Mutating a nanobody against an actinomycete transcriptional activator

The starting design was a 113-residue nanobody with no well-defined position on its target, a transcriptional activator from Actinomycetes (possibly just one domain of it). All structures and outcomes here came from computation, with nothing measured at the bench.

Target: MLDGTEAVKRASQFELPADTPRERVGHHWIDLARGQLYHGDRRQALVALQKARRIAPSQTRYHPMVHETIRVLVHHEHRRSDTLSGFARWIGLKL

Starting nanobody: EVQLVESGGGVVQPGGSLRLSCVASRINFRDSVMAWYRQTPGNQRDWLATILDTGGTVYADSVKGRFTVSRDNAKNTVYLQMNSLRPEDTALYYCRDIYNDYWGQGTLVTVSS

Residues are numbered sequentially along each chain, without an antibody numbering scheme. Each mutant was built on the best design so far, the current lead, and compared with it.

The V33I mutant, changed in CDR1 and modelled with the target, appeared to be a stronger binder. The nanobody now settled into place, with I33 resting against the target's L32 and Q36. Isoleucine is one carbon larger than valine, and that extra reach may have helped it meet the helix. This became the current lead.

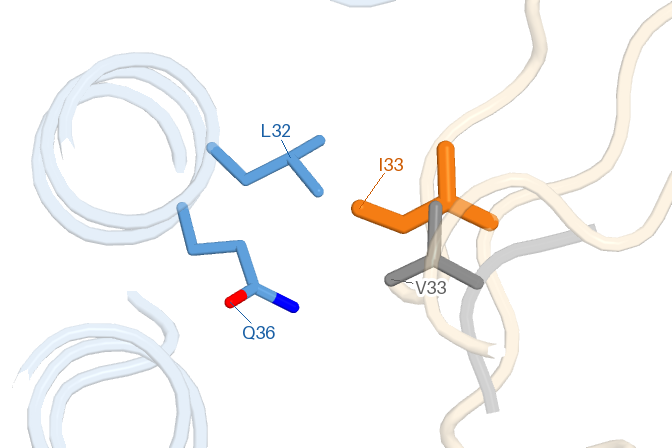
V33I beside target L32 and Q36, with the old side chain in gray, the new one in orange and target residues in blue. These views use one predicted model apiece and draw its polar contacts as dashes; the text follows the consensus of the predictions, so the two can differ.

R96Y, in CDR3, was a large predicted loss for binding. The arginine had hydrogen-bonded to the target's backbone at S12 and F14, and with tyrosine the complex became uncertain. Arginine can offer hydrogen bonds to neighbouring carbonyls together, which a rigid ring with one hydroxyl probably could not match.

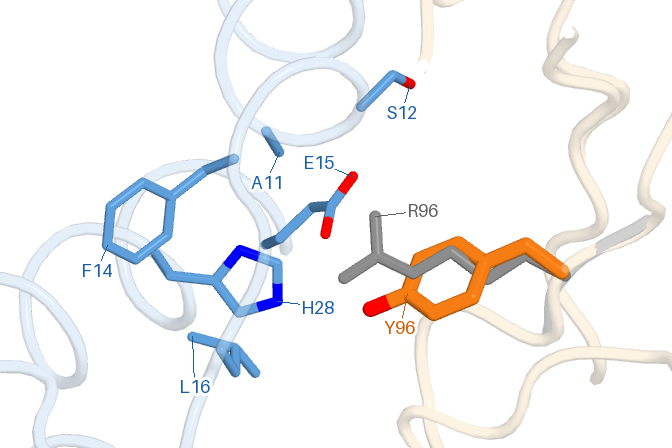
R96Y overlaid on the earlier pose, near target S12, F14 and E15.

With I33R in CDR1 and N100R in CDR3, recognition of the target was expected to deteriorate. No reliable pose remained. I33 had lain against the target's L32 and Q36, while N100 only grazed its K51. A long, charged side chain might fit poorly against the leucine or be repelled by the lysine, but the two effects could not be separated.

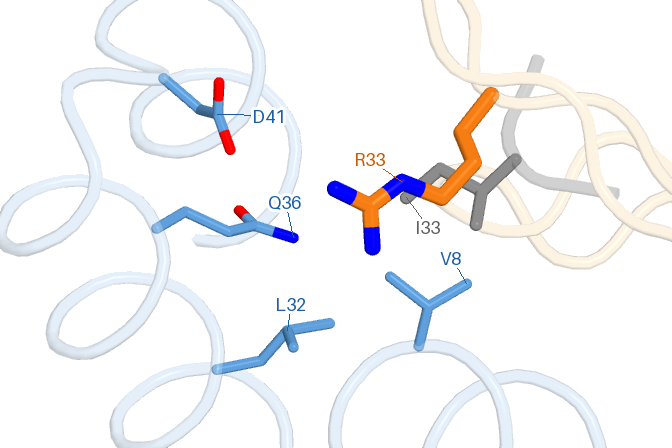
I33R with target V8, L32, Q36 and D41.

For this binder, Y99E in CDR3 was predicted to hinder binding. The tyrosine had nestled among the target's W29, L32, V47, A48 and K51 and hydrogen-bonded to the backbone of A48. Glutamate left the placement unresolved, perhaps because this largely greasy patch was a costly home for a negative charge, despite the lysine.

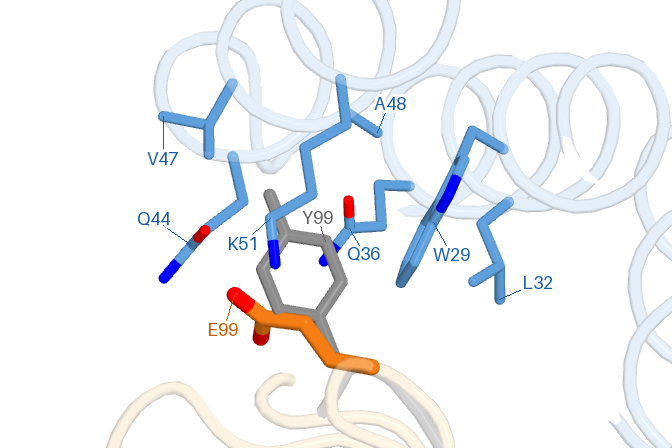
Y99E overlaid on the earlier pose, among target W29, L32, V47, A48 and K51.

Modelled in complex, the CDR3 mutant D101N seemed to bind more strongly. Both side chains leaned on the target's L16, and the framework's Y37 actually lost its packing against target S12, so the contacts did not explain the gain. Removing a negative charge near the target's E15 was a plausible cause. D101N joined I33 in the current lead.

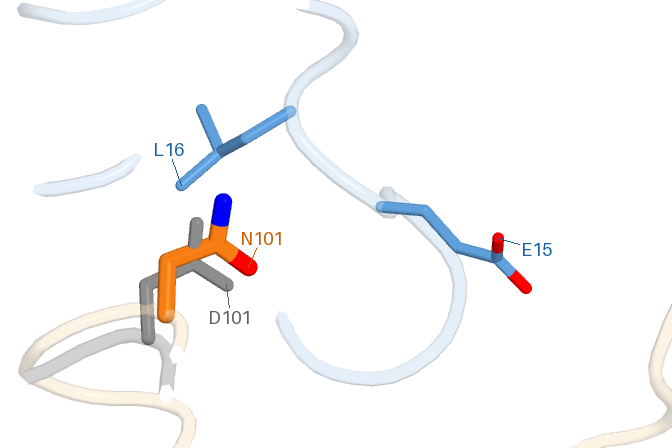
D101N next to target E15 and L16.

I33L was a computed loss for binding. In this lead, isoleucine sat against the target's Q36, whereas leucine only brushed L32, Q36 and Q44. The nanobody's Y99 gained a hydrogen bond to target Q44, but its D31, L52 and I98 all lost packing. Since the two side chains are isomers, shape presumably mattered more than greasiness.

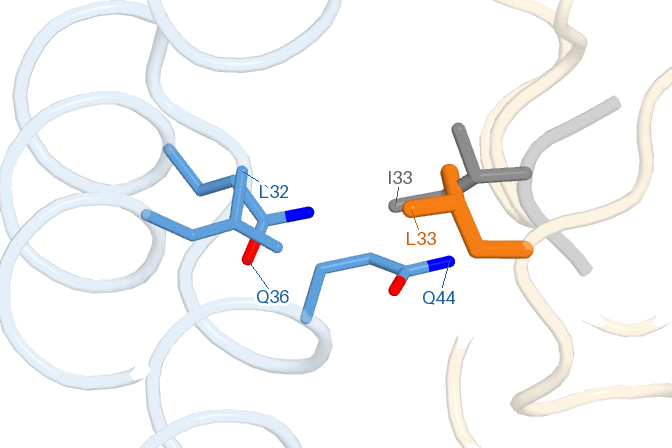
I33L with target L32, Q36 and Q44.

Recognition was predicted to deteriorate sharply with V58Y in CDR2. Valine had fitted against the target's T5, V8 and K9, and the tyrosine mutant had no dependable placement. The ring may have been too bulky to sit comfortably on that helix.

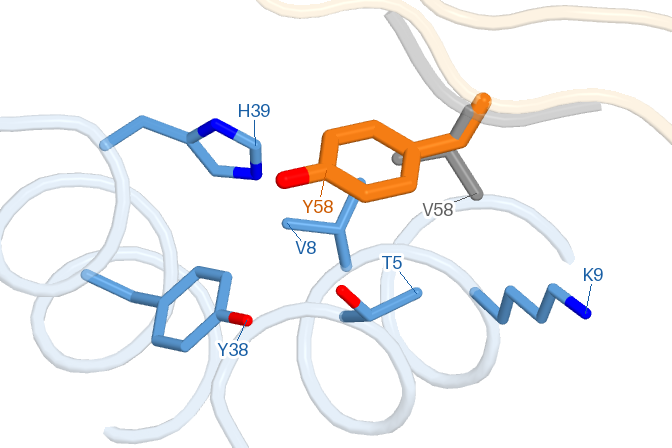
V58Y overlaid on the earlier pose, near target T5, V8, K9 and H39.

N101M was binding-neutral in the model. Methionine kept the contact with the target's L16 and stretched to A18 and V25. Elsewhere, the nanobody's D53 gained a salt bridge to target R43, its I33 shifted from target Q36 to Q44, and its D31 and L52 lost packing. That two such different uncharged residues did equally well suggested that shedding aspartate's charge had been what counted. The lead kept N101.

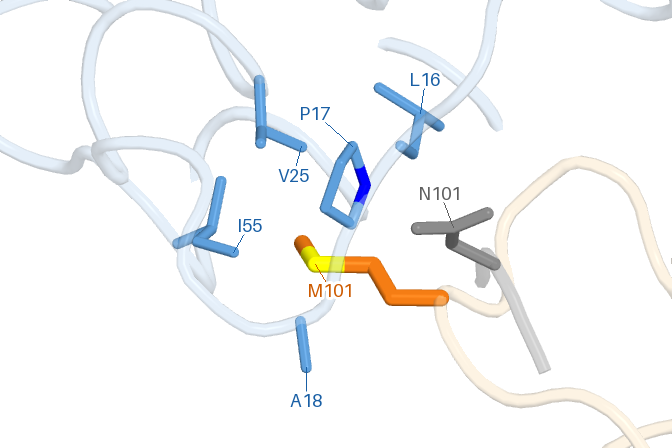
N101M with target L16, A18 and V25, the old binder overlaid on the new pose.

The R96K mutant looked like a much weaker binder when modelled. Arginine had been hydrogen-bonding to the backbone of the target's S12 and F14 while lying against E15, and lysine gave no settled complex. Positive charge alone was apparently insufficient. Together with the tyrosine result, this pointed to the reach and hydrogen-bonding geometry of arginine's flat guanidinium group.

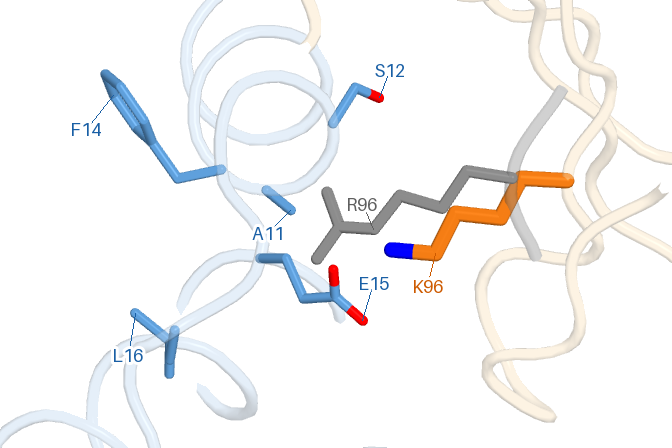
R96K beside target S12, F14 and E15.

T54N in CDR2 and Y99N in CDR3 were together a predicted gain for binding. N54 did what threonine had done, hydrogen-bonding to the backbone of the target's H39 and resting on D41. N99 merely skimmed target W29 and K51, where tyrosine had packed against both and V47. The nanobody's I33 moved from target Q36 to L32, and its D31 and I98 lost packing. These contacts offered no clear reason for the gain, though the aromatic ring was evidently dispensable. Both mutations entered the current lead.

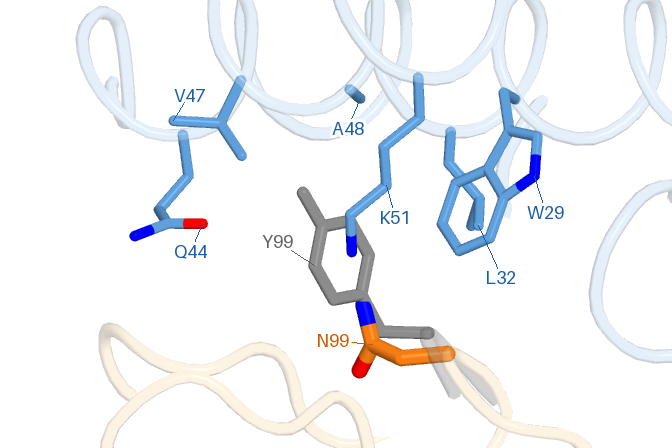
Y99N with target W29, V47 and K51.

With I98F in CDR3, recognition was expected to worsen. Isoleucine had packed against the target's S12. Phenylalanine added H28 and L32, and the framework's R45 came to rest on target E15. The added contacts did not account for the result, although a rigid ring might have strained the fit. I98 stayed.

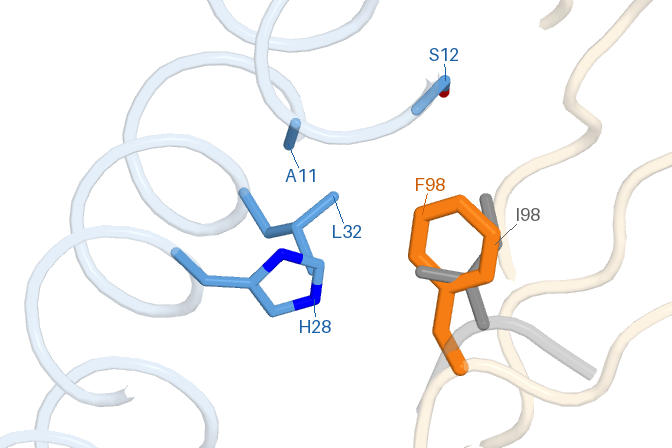
I98F among target S12, H28 and L32.

D53S, in CDR2, helped binding according to the prediction. The aspartate had lain against the target's Q44, close to the equally negative D41. Serine hydrogen-bonded to D41 instead, probably turning a repulsion into an attraction. The nanobody's D31 regained packing on target Q44, while its R96 lost packing on target E15. This mutant became the current lead.

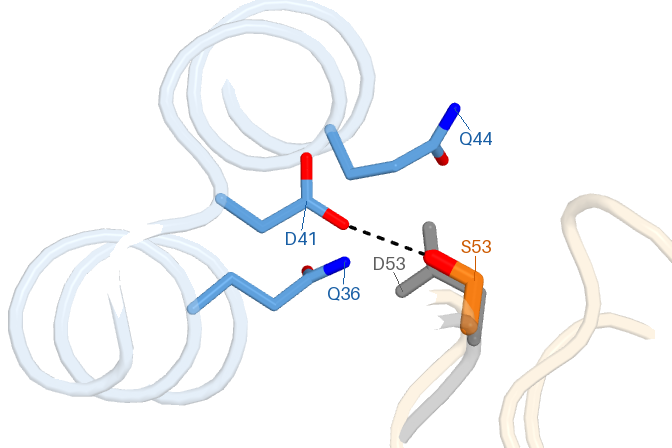
D53S with target Q36, D41 and Q44.

Modelled with the target, the CDR1 mutant D31S seemed no different as a binder. Aspartate had formed a salt bridge with the target's R43 and both hydrogen-bonded to and packed against Q44, which serine hardly reached. Those interactions may have been worth little because water competes well for polar groups at an interface's edge. The lead retained D31.

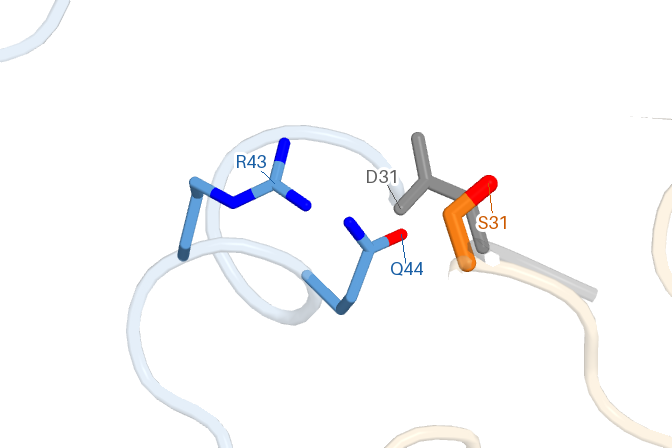
D31S near target R43 and Q44.

V58L was a predicted loss for binding. Leucine kept valine's contacts with the target's T5 and V8 but not K9. The nanobody's T50 also came off target V8, and its D61 lost a salt bridge to target K9. New contacts from I33 to target Q36 and from N99 to target K51 did not compensate. Even one extra carbon seemed to disturb the fit along this helix.

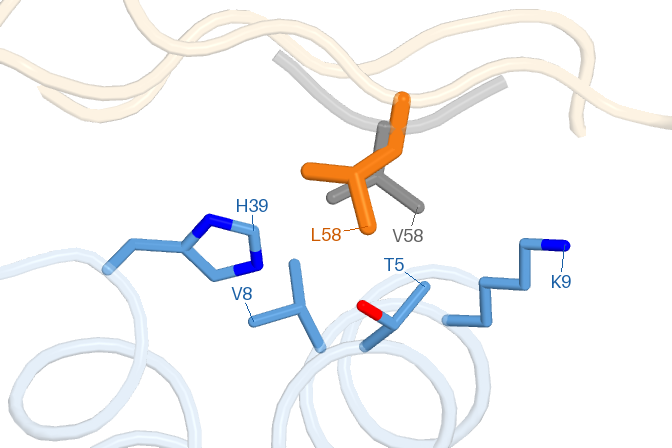
V58L with target T5, V8 and K9.

With I33T in CDR1 and S53A, G56S and Y59F in CDR2, recognition was expected to improve. T33 exchanged isoleucine's packing on the target's L32 for a hydrogen bond to Q36. A53 lacked serine's hydroxyl but hydrogen-bonded to target D41 through its own backbone. S56 packed against target H39 and hydrogen-bonded to its backbone, where glycine had made no lasting contact. F59, like tyrosine, only grazed target K9. Elsewhere, the nanobody's N99 gained a backbone hydrogen bond to target K51, and its K64 came near the like-charged target K9. The new hydrogen bonds may have contributed, but no single mutation could be credited. All four were carried into the current lead.

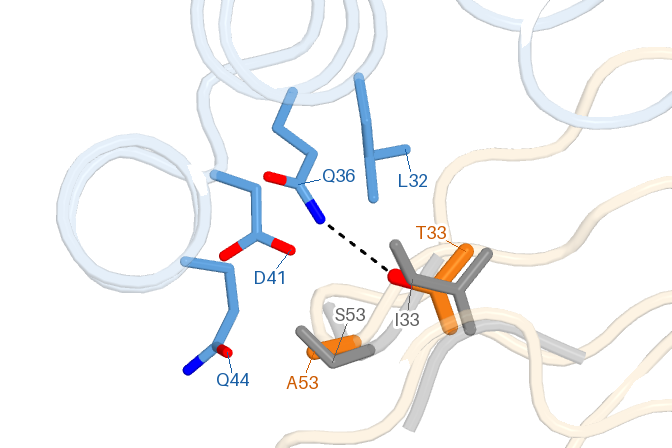
S53A and I33T with target L32, Q36, D41 and Q44.

Together, D31Y and N54L were predicted to hinder binding severely. D31 had paired with the target's R43 and lain against Q44, while N54 had held the H39 backbone and rested on D41. The nanobody now shifted, leaving Y31 on target M65 and L54 scarcely reaching target R24 and H27. Its A53, D61 and N101 lost polar links too. Since serine had been tolerated at 31, the lost salt bridge was an unlikely sole cause. Tyrosine's bulk or leucine's lack of a polar group could have been responsible.

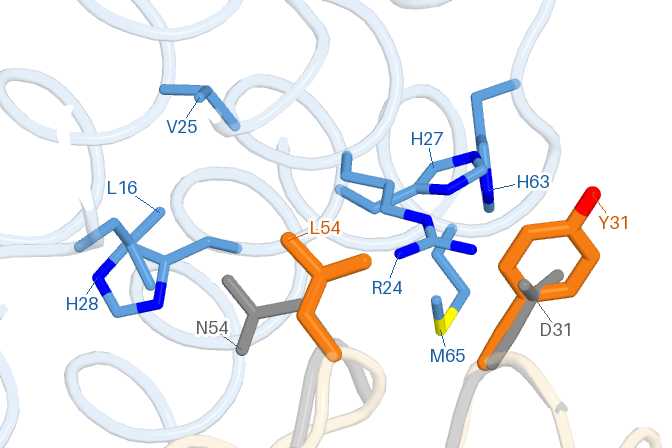
N54L and D31Y with target R24, H27 and M65, the old binder overlaid on the new pose.

The mutant combining A53K and V58Y appeared to be a weaker binder in the model. K53 replaced alanine's backbone hydrogen bond to the target's D41 with a salt bridge. Y58 kept valine's contacts with target T5, V8 and K9, and also packed against and hydrogen-bonded to H39. The nanobody's I98 and N99 gained contacts, and its L52 moved from target Q36 to V8. However, T50 again lost target V8 and D61 again lost target K9, as with V58L. That recurrence suggested crowding at 58, though the lysine's role remained untested on its own.

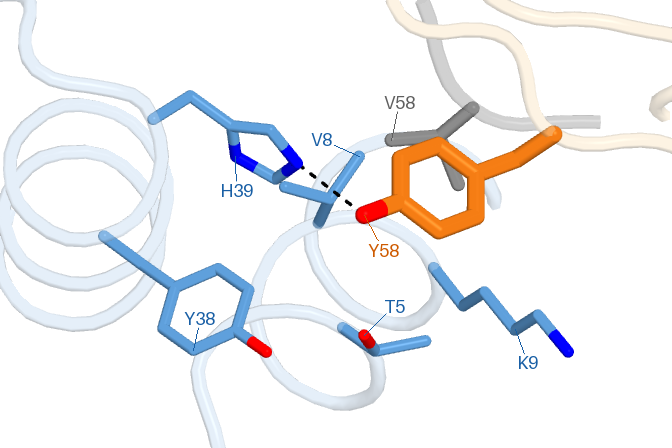
V58Y with target T5, V8, K9 and H39.

The best design overall was therefore the lead that took up I33T, S53A, G56S and Y59F. Relative to the start, it carried V33T, D53A, T54N, G56S, Y59F, Y99N and D101N. It had a well-defined modelled interface and was predicted to bind far better.

Final nanobody: EVQLVESGGGVVQPGGSLRLSCVASRINFRDSTMAWYRQTPGNQRDWLATILANGSTVFADSVKGRFTVSRDNAKNTVYLQMNSLRPEDTALYYCRDINNNYWGQGTLVTVSS

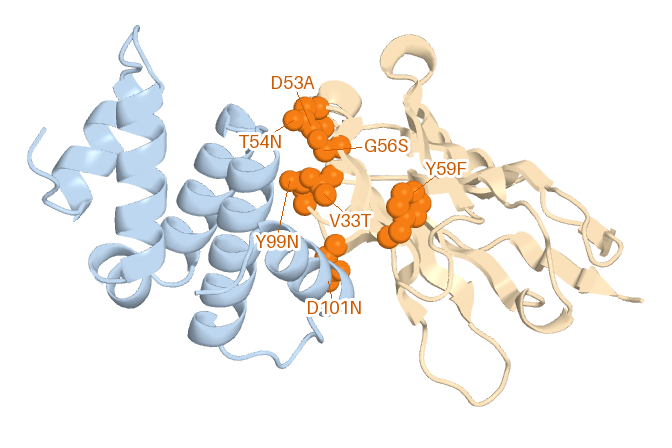
The whole final complex, with the target in pale blue, the nanobody in pale orange and side chains that differ from the start as orange spheres.

For this target, the predictions most clearly favored arginine at nanobody position 96, bonded to the backbone of target S12 and F14, and a compact valine at 58, against target T5, V8 and K9. The framework supported these in the final model, with Y37, W47 and CDR2's T50 gathered around target S12, R45 and W103 at target E15, and D61 paired with target K9.

Around the target's H39 and D41, the predictions favored a small uncharged residue at nanobody position 53 and accommodated modest polar ones at 54 and 56. Position 33 did best with isoleucine or, alongside other mutations, threonine facing target Q36. In CDR3, they favored isoleucine at 98 and uncharged residues at 99 and 101, while position 31 accepted either aspartate or serine.

They disfavored lysine or tyrosine at 96, larger residues at 58, leucine at 33, phenylalanine at 98 and acidic side chains at 53, 99 and 101. Extra contacts alone were a poor guide to predicted binding, which seemed to depend more on a close fit and on avoiding misplaced charges.